Biochemist: The target is a peptidyl-prolyl cis-trans isomerase from a flowering plant: MCRIHFTESKLRISVRQGSTIEGLQEFSDQVKKMSNPKVFLDILIGKMKAGRVVMELFADITPKTVENFRALCTGEKGIGISGKPLHYKGSAFHRIIPSFMCQGGDFTNGNGTGGESIYGAKFADENFRVKHTGPGVLSMANAGPNTNGSQFFICTEKTTWLDGKHVVFGKVVDGYSVVKEMEKVGSGSGKTSATVVIEDCGQITEN

The starting binder is a nanobody, numbered sequentially along its chain: QVQLQESGGGLVQPGGSLRLSCAASGTDLAQSIIGWYRQAPGKERELVASINGKGTIYYAESVEGRFTISRDNVKNTLYLQMNSLKPEDTAMYYCRDIFSYSWGQGTQVTVSS

Computed backbone of the complex, before any changes:
Amino acid sequence: MCRIHFTESKLRISVRQGSTIEGLQEFSDQVKKMSNPKVFLDILIGKMKAGRVVMELFADITPKTVENFRALCTGEKGIGISGKPLHYKGSAFHRIIPSFMCQGGDFTNGNGTGGESIYGAKFADENFRVKHTGPGVLSMANAGPNTNGSQFFICTEKTTWLDGKHVVFGKVVDGYSVVKEMEKVGSGSGKTSATVVIEDCGQITEN
Amino acid sequence: QVQLQESGGGLVQPGGSLRLSCAASGTDLAQSIIGWYRQAPGKERELVASINGKGTIYYAESVEGRFTISRDNVKNTLYLQMNSLKPEDTAMYYCRDIFSYSWGQGTQVTVSS
């Protein structure tokens, strides 16, 4: 007989003797998913406030990669090695390719050559357990194996050729229509016809 | 594991034509977005043309109407037909996935006036 007490939800479940290991695993997976952080990006396209994108971050699968992204959304780590804030606020989606993805997170150079993780300049590929299965997938951009910094992309299509090369760590759970509006200002080269900026960002907390 | 091999470059007179080839292994060109890039001396690399899995094609303004990108899914090969070549087209030409981090050896195109 075990009891789990979880103060942020009504997840008080008594597991009686005779519960299967599979049943306990399913319960543990549900608890982990309920604790996965959610973050938001408020998007400005040119002068238009396009709305909010909300993402679930898979801390249960890629905790190190998630913690990096979550902290860069809140800005809580302060100033990085570059001398700039470790914070996505004010940074651009510098590369948007229709029917593929929207890429951003270069808060040091703004053009795809920069970025910085909360762990230092770069960190290793954590794992490739989650695949690029379709629109709304959130994945790390990089410059080759084990070069994760702060750059990321939101898929607008299934991108299976990136599997095993880019770490998937979350998904859009609300506001995908905003991502579609971002996609409209992209191009085949990735140059945007209007600026796409993270006007505000942070972690969504319940209470 | 992905290998992309460029070929078909050479020396050509202004107004001439060349056809570049990019043989791929370790990836399926029909499922990815593959493009031709070029780098002229002293300049940054630029995307010249690309084609996605649905067959949607992009051309840089500087080459539109003169260059034609195509893909042979059976041979897993990307092509760039370059017509009406100008001295400004002189560059090292590379094929790659537009999201890739690595560059191949490339193939040199020289348009000599």
């Amino acid at each position: 007989m075990c009891r789990i007490h979880f103060t942020e939800s009504k997840l008080r479940i008594s597991v009686r003797q005779g519960s299967t290991i599979e049943g306990l695993q399913e319960f543990s997976d549900q608890v982990k998913k309920m604790s996965n952080p959610k973050v938001f990006l408020d998007i400005l396209i040119g002068k238009m406030k396009a709305g909010r994108v909300v993402m679930e971050l898979f801390a249960d699968i890629t905790p190190k990669t998630v913690e990096n992204f979550r902290a860069l959304c809140t800005g809580e780590k302060g100033i990085g090695i570059s001398g700039k804030p470790l914070h996505y606020k004010g940074s651009a989606f510098h590369r948007i390719i229709p029917s593929f993805m929207c890429q951003g997170g270069d808060f040091t150079n703004g053009n795809g050559t920069g970025g910085e993780s909360i762990y230092g300049a770069k960190f290793a590929d954590e794992n490739f357990r989650v695949k690029h299965t379709g629109p709304g997938v959130l994945s790390m951009a990089n410059a080759g194996p084990n070069t994760n910094g702060s750059q990321f992309f939101i898929c607008t299509e299934k991108t299976t050729w990136l599997d095993g090369k880019h770490v998937v760590f979350g998904k859009v759970v609300d506001g995908y229509s905003v991502v579609k509006e971002m996609e409209k200002v992209g191009s085949g080269s990735g140059k945007t016809s209007a600026t796409v900026v993270i006007e505000d960002c942070g972690q969504i907390t319940e209470n | 594991q992905v290998q992309l091999q460029e070929s078909g470059g050479g020396l050509v007179q202004p107004g001439g034509s060349l056809r570049l080839s990019c043989a791929a292994s370790g990836t399926d060109l029909a499922q990815s977005i593959i493009g031709w890039y070029r780098q002229a001396p002293g300049k940054e690399r630029e995307l010249v043309a690309s084609i996605n899995g649905k067959g949607t094609i992009y051309y840089a303004e500087s080459v539109e109407g003169r260059f034609t990108i195509s893909r042979d899914n059976v041979k897993n090969t990307l092509y760039l037909q370059m017509n009406s070549l100008k001295p400004e087209d002189t560059a090292m030409y590379y094929c790659r996935d537009i999201f890739s981090y690595s560059w191949g050896q490339g193939t040199q195109v020289t348009v000599s006036s």

How does it sit?

Structural biologist: Every structure and outcome here is computed, and no affinity is measured. In CDR3, binder F99 nestles among target F100, M101, F153, L162 and H166, while I98 makes a backbone hydrogen bond to target R95 and Y101 meets target A143. Binder S32, I33 and D97 surround target W161. In CDR2, K54 forms a salt bridge with target E157, and Y58 lies against target G188 and S189.

Biochemist: Taking that as the reference, do the binder swaps S32I, Y58W and Y101R sacrifice binding strength?

Structural biologist: Yes, predicted strength falls sharply. The old residues met target W161, G188, S189 and A143, but the variant has no reliable placement, so contacts cannot tell us which swap is responsible.

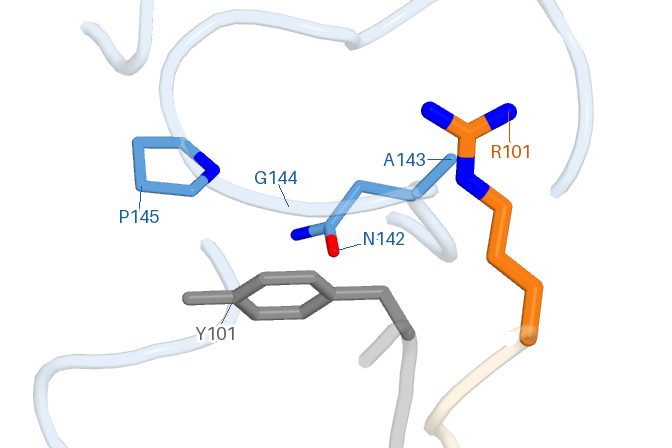
Binder Y101R near target N142 and A143, with the old side chain gray, the new one orange and the target's residues blue. Each close-up shows one of several predicted models, with close polar atoms joined by dashes; the text counts only contacts that most of the models share.

Biochemist: Do I33Y, Y58W and Y101R confer improved recognition?

Structural biologist: Yes, predicted recognition improves, making this the reference. Y33 in CDR1 keeps target F100, plausibly a good aromatic partner, but gives up W161, which binder N52 and K54 now reach. W58 still covers target G188 and S189, and R101 adds T113 to A143. Both variants share Y58W and Y101R, so their difference lies in having I33Y rather than S32I.

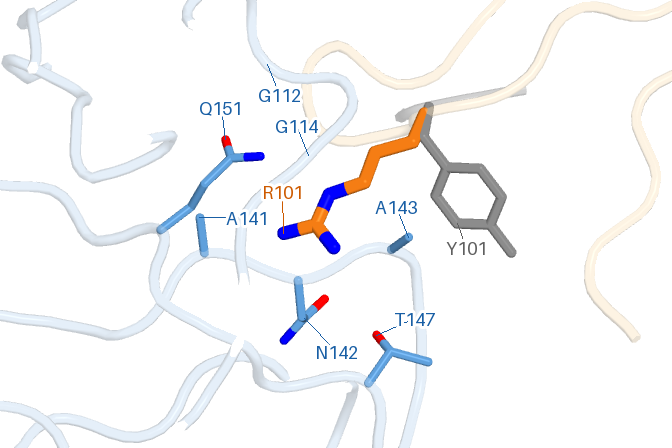
Y101R near target N142, A143 and Q151, with the old binder laid onto the new pose.

Biochemist: Is binding lower or higher after Q31S and G53P?

Structural biologist: Higher, in the prediction, and both carry forward. S31 keeps the backbone hydrogen bond to target K165 and adds another through its side chain. Where glycine only grazed target W161, P53 rests against it. Proline's ring suits an aromatic face and may stiffen CDR2, though either swap could account for the gain.

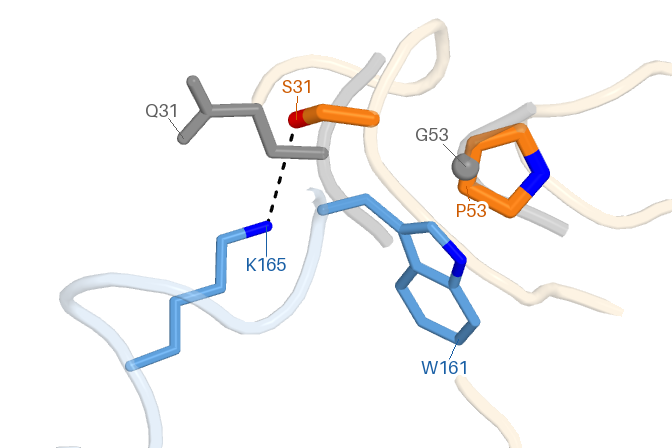
Q31S and G53P beside target W161 and K165.

Biochemist: Should Y33H, P53V and F99Y be considered a gain-of-binding variant?

Structural biologist: No, it is predicted to lose heavily, with no dependable pose. The swaps disturb contacts with target F100, W161 and the pocket around L162 together. Burying a tyrosine hydroxyl in that largely nonpolar pocket might be costly, but that is inference.

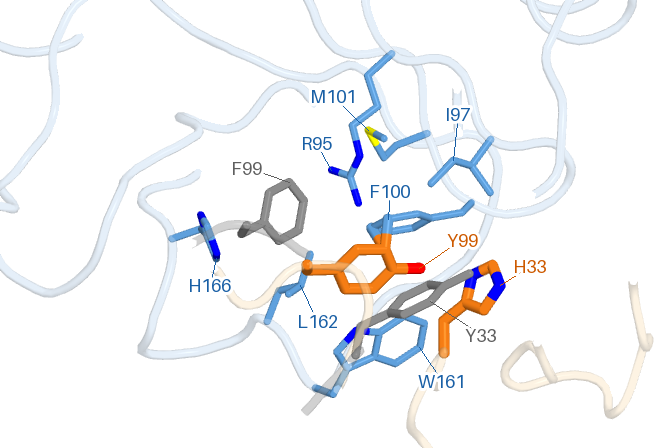
F99Y and Y33H near target F100, W161 and L162.

Biochemist: Which binds more tightly, the reference or a variant with S31M, W58S and I98E?

Structural biologist: The reference, by a wide predicted margin. The variant's position is unresolved. It removes the hydroxyl that bonded to target K165, shrinks the cover over G188 and S189, and puts a charge where isoleucine met F100. Any of these could hurt.

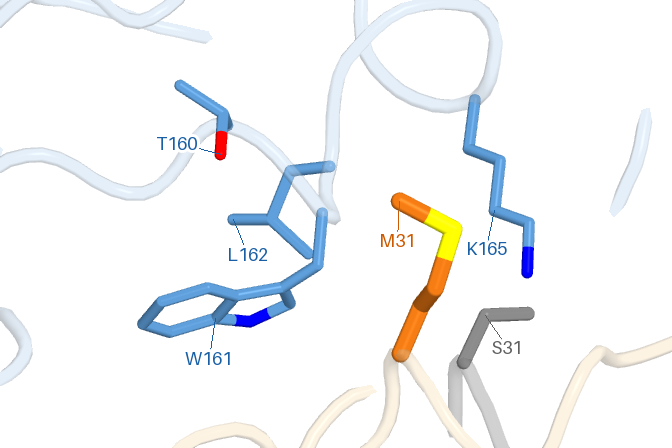
S31M near target W161 and K165.

Biochemist: Do S32I, T56R and F99M sacrifice strength?

Structural biologist: No, predicted strength improves, and this becomes the reference. Positions 32 and 56 had no steady contact, and now just brush target K165 and S99, respectively. M99 keeps target F100 and H166 and gains F153, while losing M101, Q103 and L162. Flexible methionine may fit the pocket more comfortably. S32I also appeared in the first variant, so it is evidently tolerable in some settings.

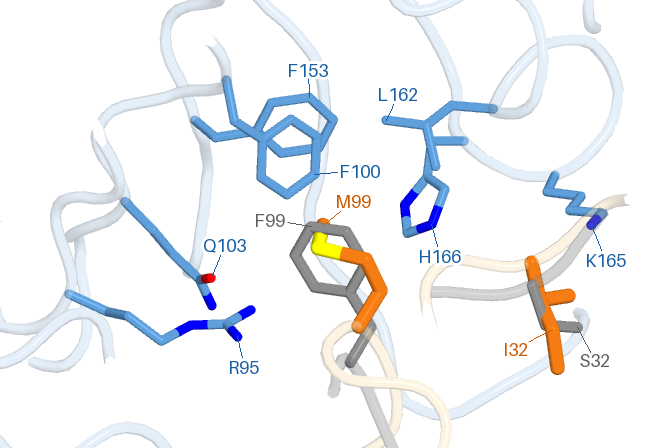
F99M and S32I with target F100, F153, K165 and H166.

Biochemist: Do P53V, W58H and M99W improve recognition?

Structural biologist: No, predicted recognition is much worse, and no trustworthy pose emerges. Tryptophan may crowd the space methionine filled among target F100, F153 and H166, but the residues facing W161 and S189 change too.

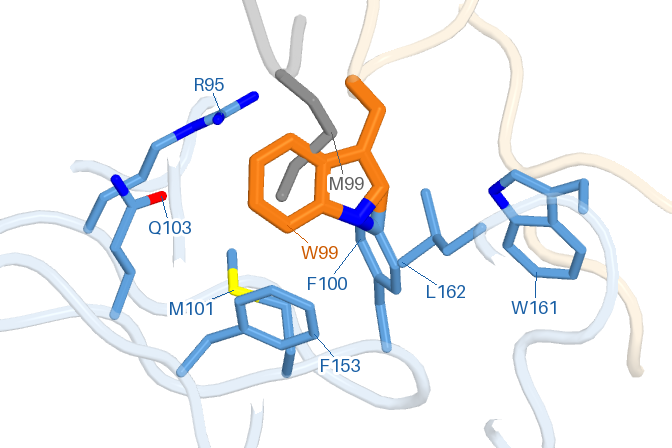
M99W near target F100, F153 and L162.

Biochemist: Is binding lower or higher after S31E, P53L and W58L?

Structural biologist: Far lower, as modelled. Glutamate beside target K165 sounds attractive, but without a credible pose there is no evidence of a salt bridge. The leucines also replace the rings that lay against target W161 and the G188–S189 loop, possibly matching those surfaces less well.

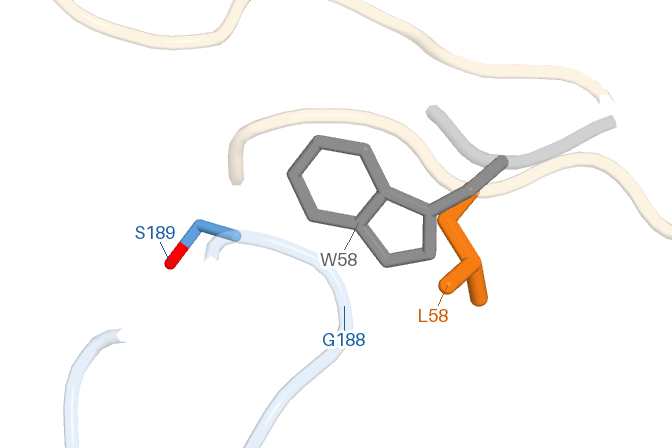
W58L beside target G188 and S189.

Biochemist: Is L29I, A30S and S100A a gain-of-binding variant?

Structural biologist: Yes, it gains predicted binding and becomes the reference. None of these binder positions touches the target steadily, before or after, so contacts don't explain it. An effect on the shape of CDR1 or CDR3 is conceivable.

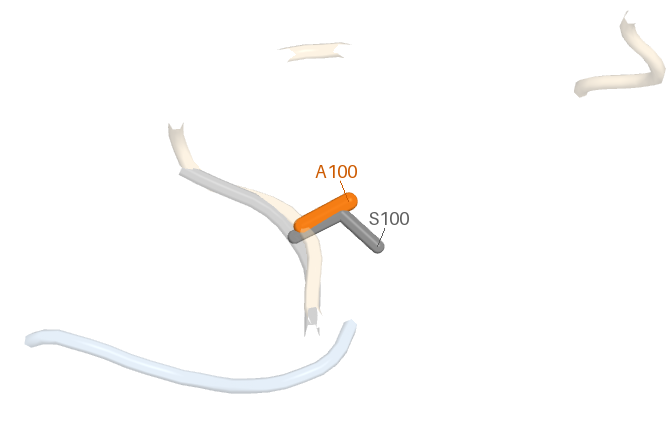
Binder S100A, with no target residue close enough to be drawn.

Biochemist: Compare the P53I and W58H variant with the reference. Which binds more tightly?

Structural biologist: The reference is expected to, by far. Yet I53 still meets target W161, H58 still meets G188 and S189, and new contacts appear elsewhere. The contacts leave this loss unexplained, though proline's rigidity or tryptophan's breadth may matter.

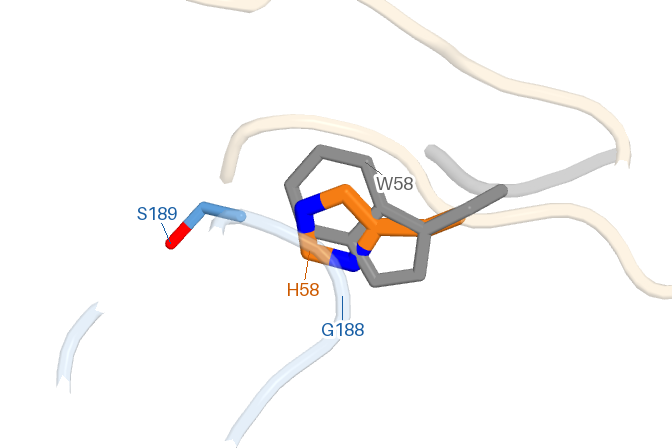
W58H beside target G188 and S189.

Biochemist: Do K54S, I98W and R101L sacrifice strength?

Structural biologist: Yes, a great deal of predicted strength. S54 loses lysine's salt bridge to target E157, its hydrogen bond to the K158 backbone and its contact with W161. L101 keeps target A143 but loses N142. W98 reaches target F153 and L162, while binder M99 leaves F100 and F153, suggesting that the bulky ring displaces its neighbour.

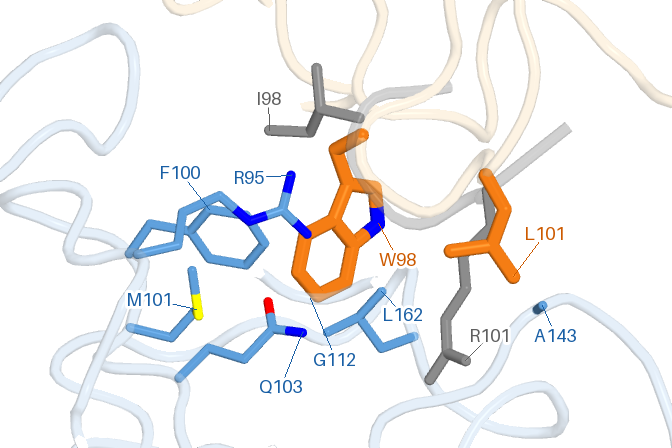
I98W and R101L among target R95, F100 and A143.

Biochemist: Do I98Y and R101V confer improved recognition?

Structural biologist: No, computed recognition worsens greatly, and the binder finds no convincing position. Tyrosine may be too bulky where isoleucine sat by target R95 and F100, and valine may be too short to span N142 and A143.

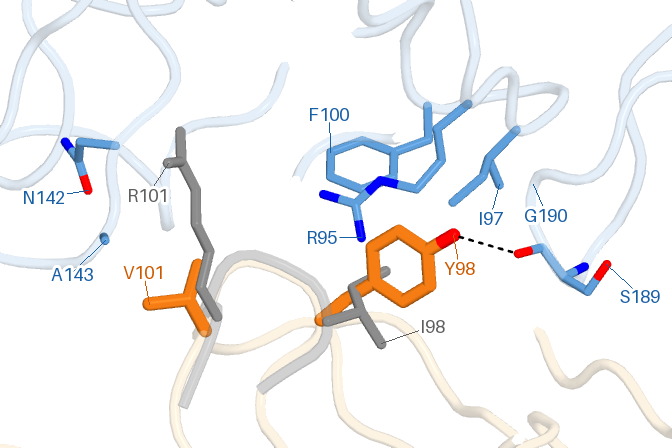
I98Y and R101V near target R95, F100, N142 and A143.

Biochemist: Is binding lower or higher after Y33G and N52D?

Structural biologist: Much lower, by prediction. G33 loses the contact with target F100 and merely skims W161, while D52 loses asparagine's faint touch on W161. Removing the aromatic ring seems the likelier cause, although the new charge could contribute.

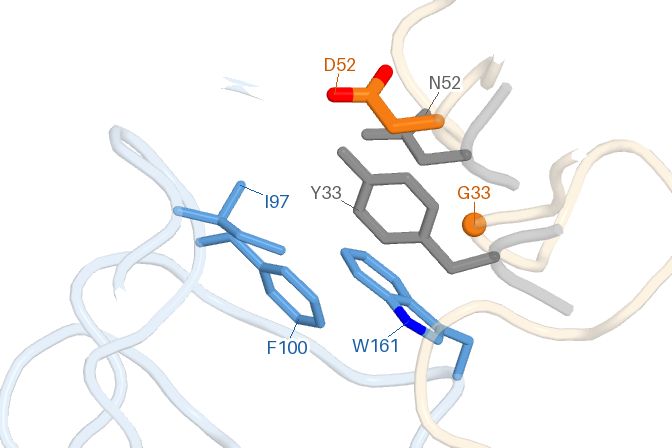
Y33G and N52D near target I97, F100 and W161.

Biochemist: Should K54W with R101N count as a gain of binding?

Structural biologist: No, it is a large predicted loss. W54 lies against target E157, K158 and W161 but makes neither the salt bridge nor the hydrogen bond. N101 keeps A143 and loses N142. Both swaps remove a long, positive side chain, and bulk at 54 apparently doesn't compensate.

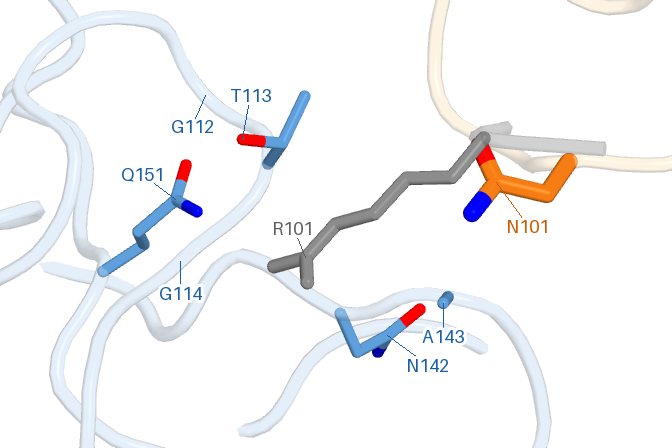
R101N near target N142, A143 and Q151.

Biochemist: Which binds more tightly, the P53A and M99W variant or the reference?

Structural biologist: The reference, by a large computed margin. As with the earlier M99W variant, the pose is uncertain. That fits crowding among target F100, F153 and H166, but both variants also remove the proline beside W161, so the causes remain entangled.

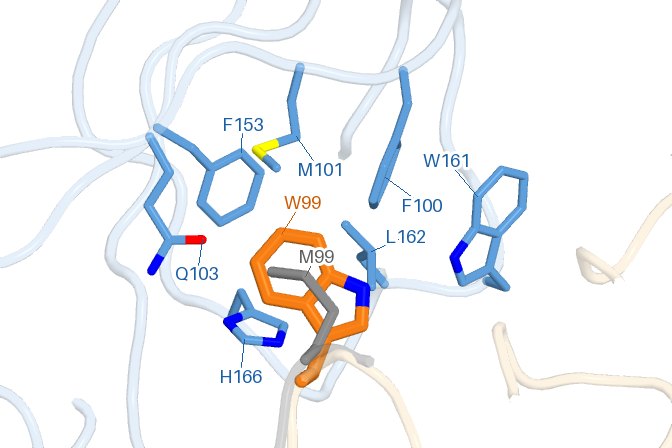
M99W near target F100, F153 and H166, with the variant laid onto the earlier design's pose.

Biochemist: Do S31L and P53Y sacrifice strength?

Structural biologist: Yes, predicted strength drops steeply. Y53 keeps target W161 and even adds hydrogen bonds to E157 and the K158 backbone. However, L31 loses the backbone bond to K165 and only grazes W161, and framework L47 leaves target S189. The binder may shift in a way the new bonds cannot repay.

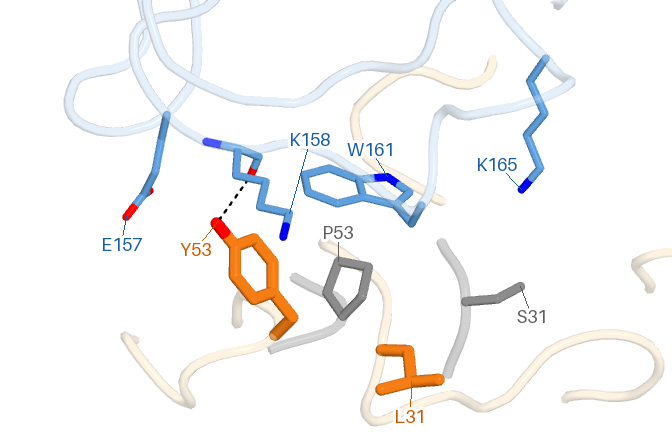
P53Y and S31L with target E157, K158, W161 and K165.

Biochemist: Do S31R, Y33D and R101E improve recognition?

Structural biologist: No, predicted recognition is far poorer, with no reliable pose. The swaps put a positive charge near target K165, replace the ring against F100 with an acid, and reverse the charge beside N142 and A143. Each is a plausible liability.

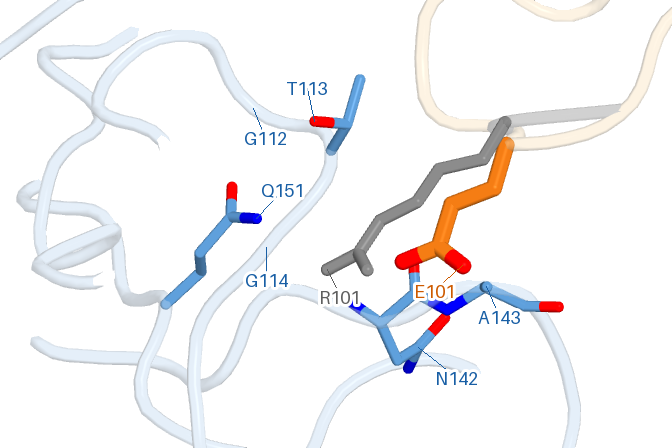
R101E near target N142 and A143, with the variant laid onto the earlier design's pose.

Biochemist: Which design comes out best overall?

Structural biologist: The one carrying L29I, A30S, Q31S, S32I, I33Y, G53P, T56R, Y58W, F99M, S100A and Y101R. It has a confidently modelled interface and is predicted to bind far better than the start: QVQLQESGGGLVQPGGSLRLSCAASGTDISSIYIGWYRQAPGKERELVASINPKGRIWYAESVEGRFTISRDNVKNTLYLQMNSLKPEDTAMYYCRDIMARSWGQGTQVTVSS

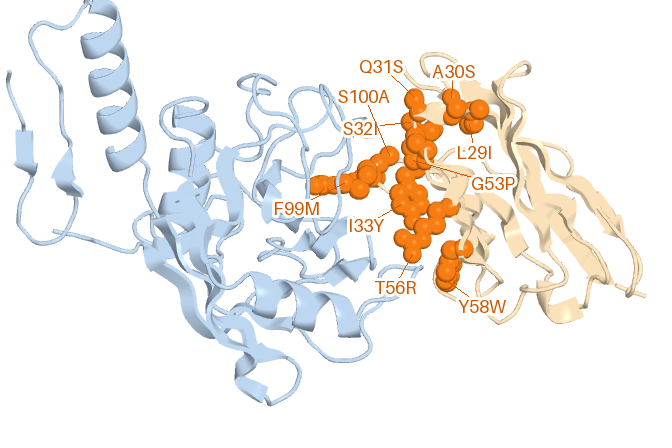
The whole final complex, target pale blue and binder pale orange, with side chains that differ from the start as orange spheres.

Biochemist: So what does this target want from a binder?

Structural biologist: The predictions favor nonpolar side chains of moderate size in CDR3, with I98 against target F100, its backbone bonded to R95, and M99 among F100, F153 and H166. Around them, they favor aromatic Y33 on target F100, compact P53 on W161 and broad W58 over G188 and S189, alongside framework L47. The polar contacts come from small S31, bonded through its backbone to target K165, and positive K54, paired with E157, while long R101 reaches N142 and A143.

They disfavor tryptophan or tyrosine at binder 98 or 99, acids facing target F100, and replacing P53, K54 or R101, or shrinking Y33 or W58. Since swaps always came in groups, these are preferences of combinations, and extra contacts alone do not guarantee better predicted binding.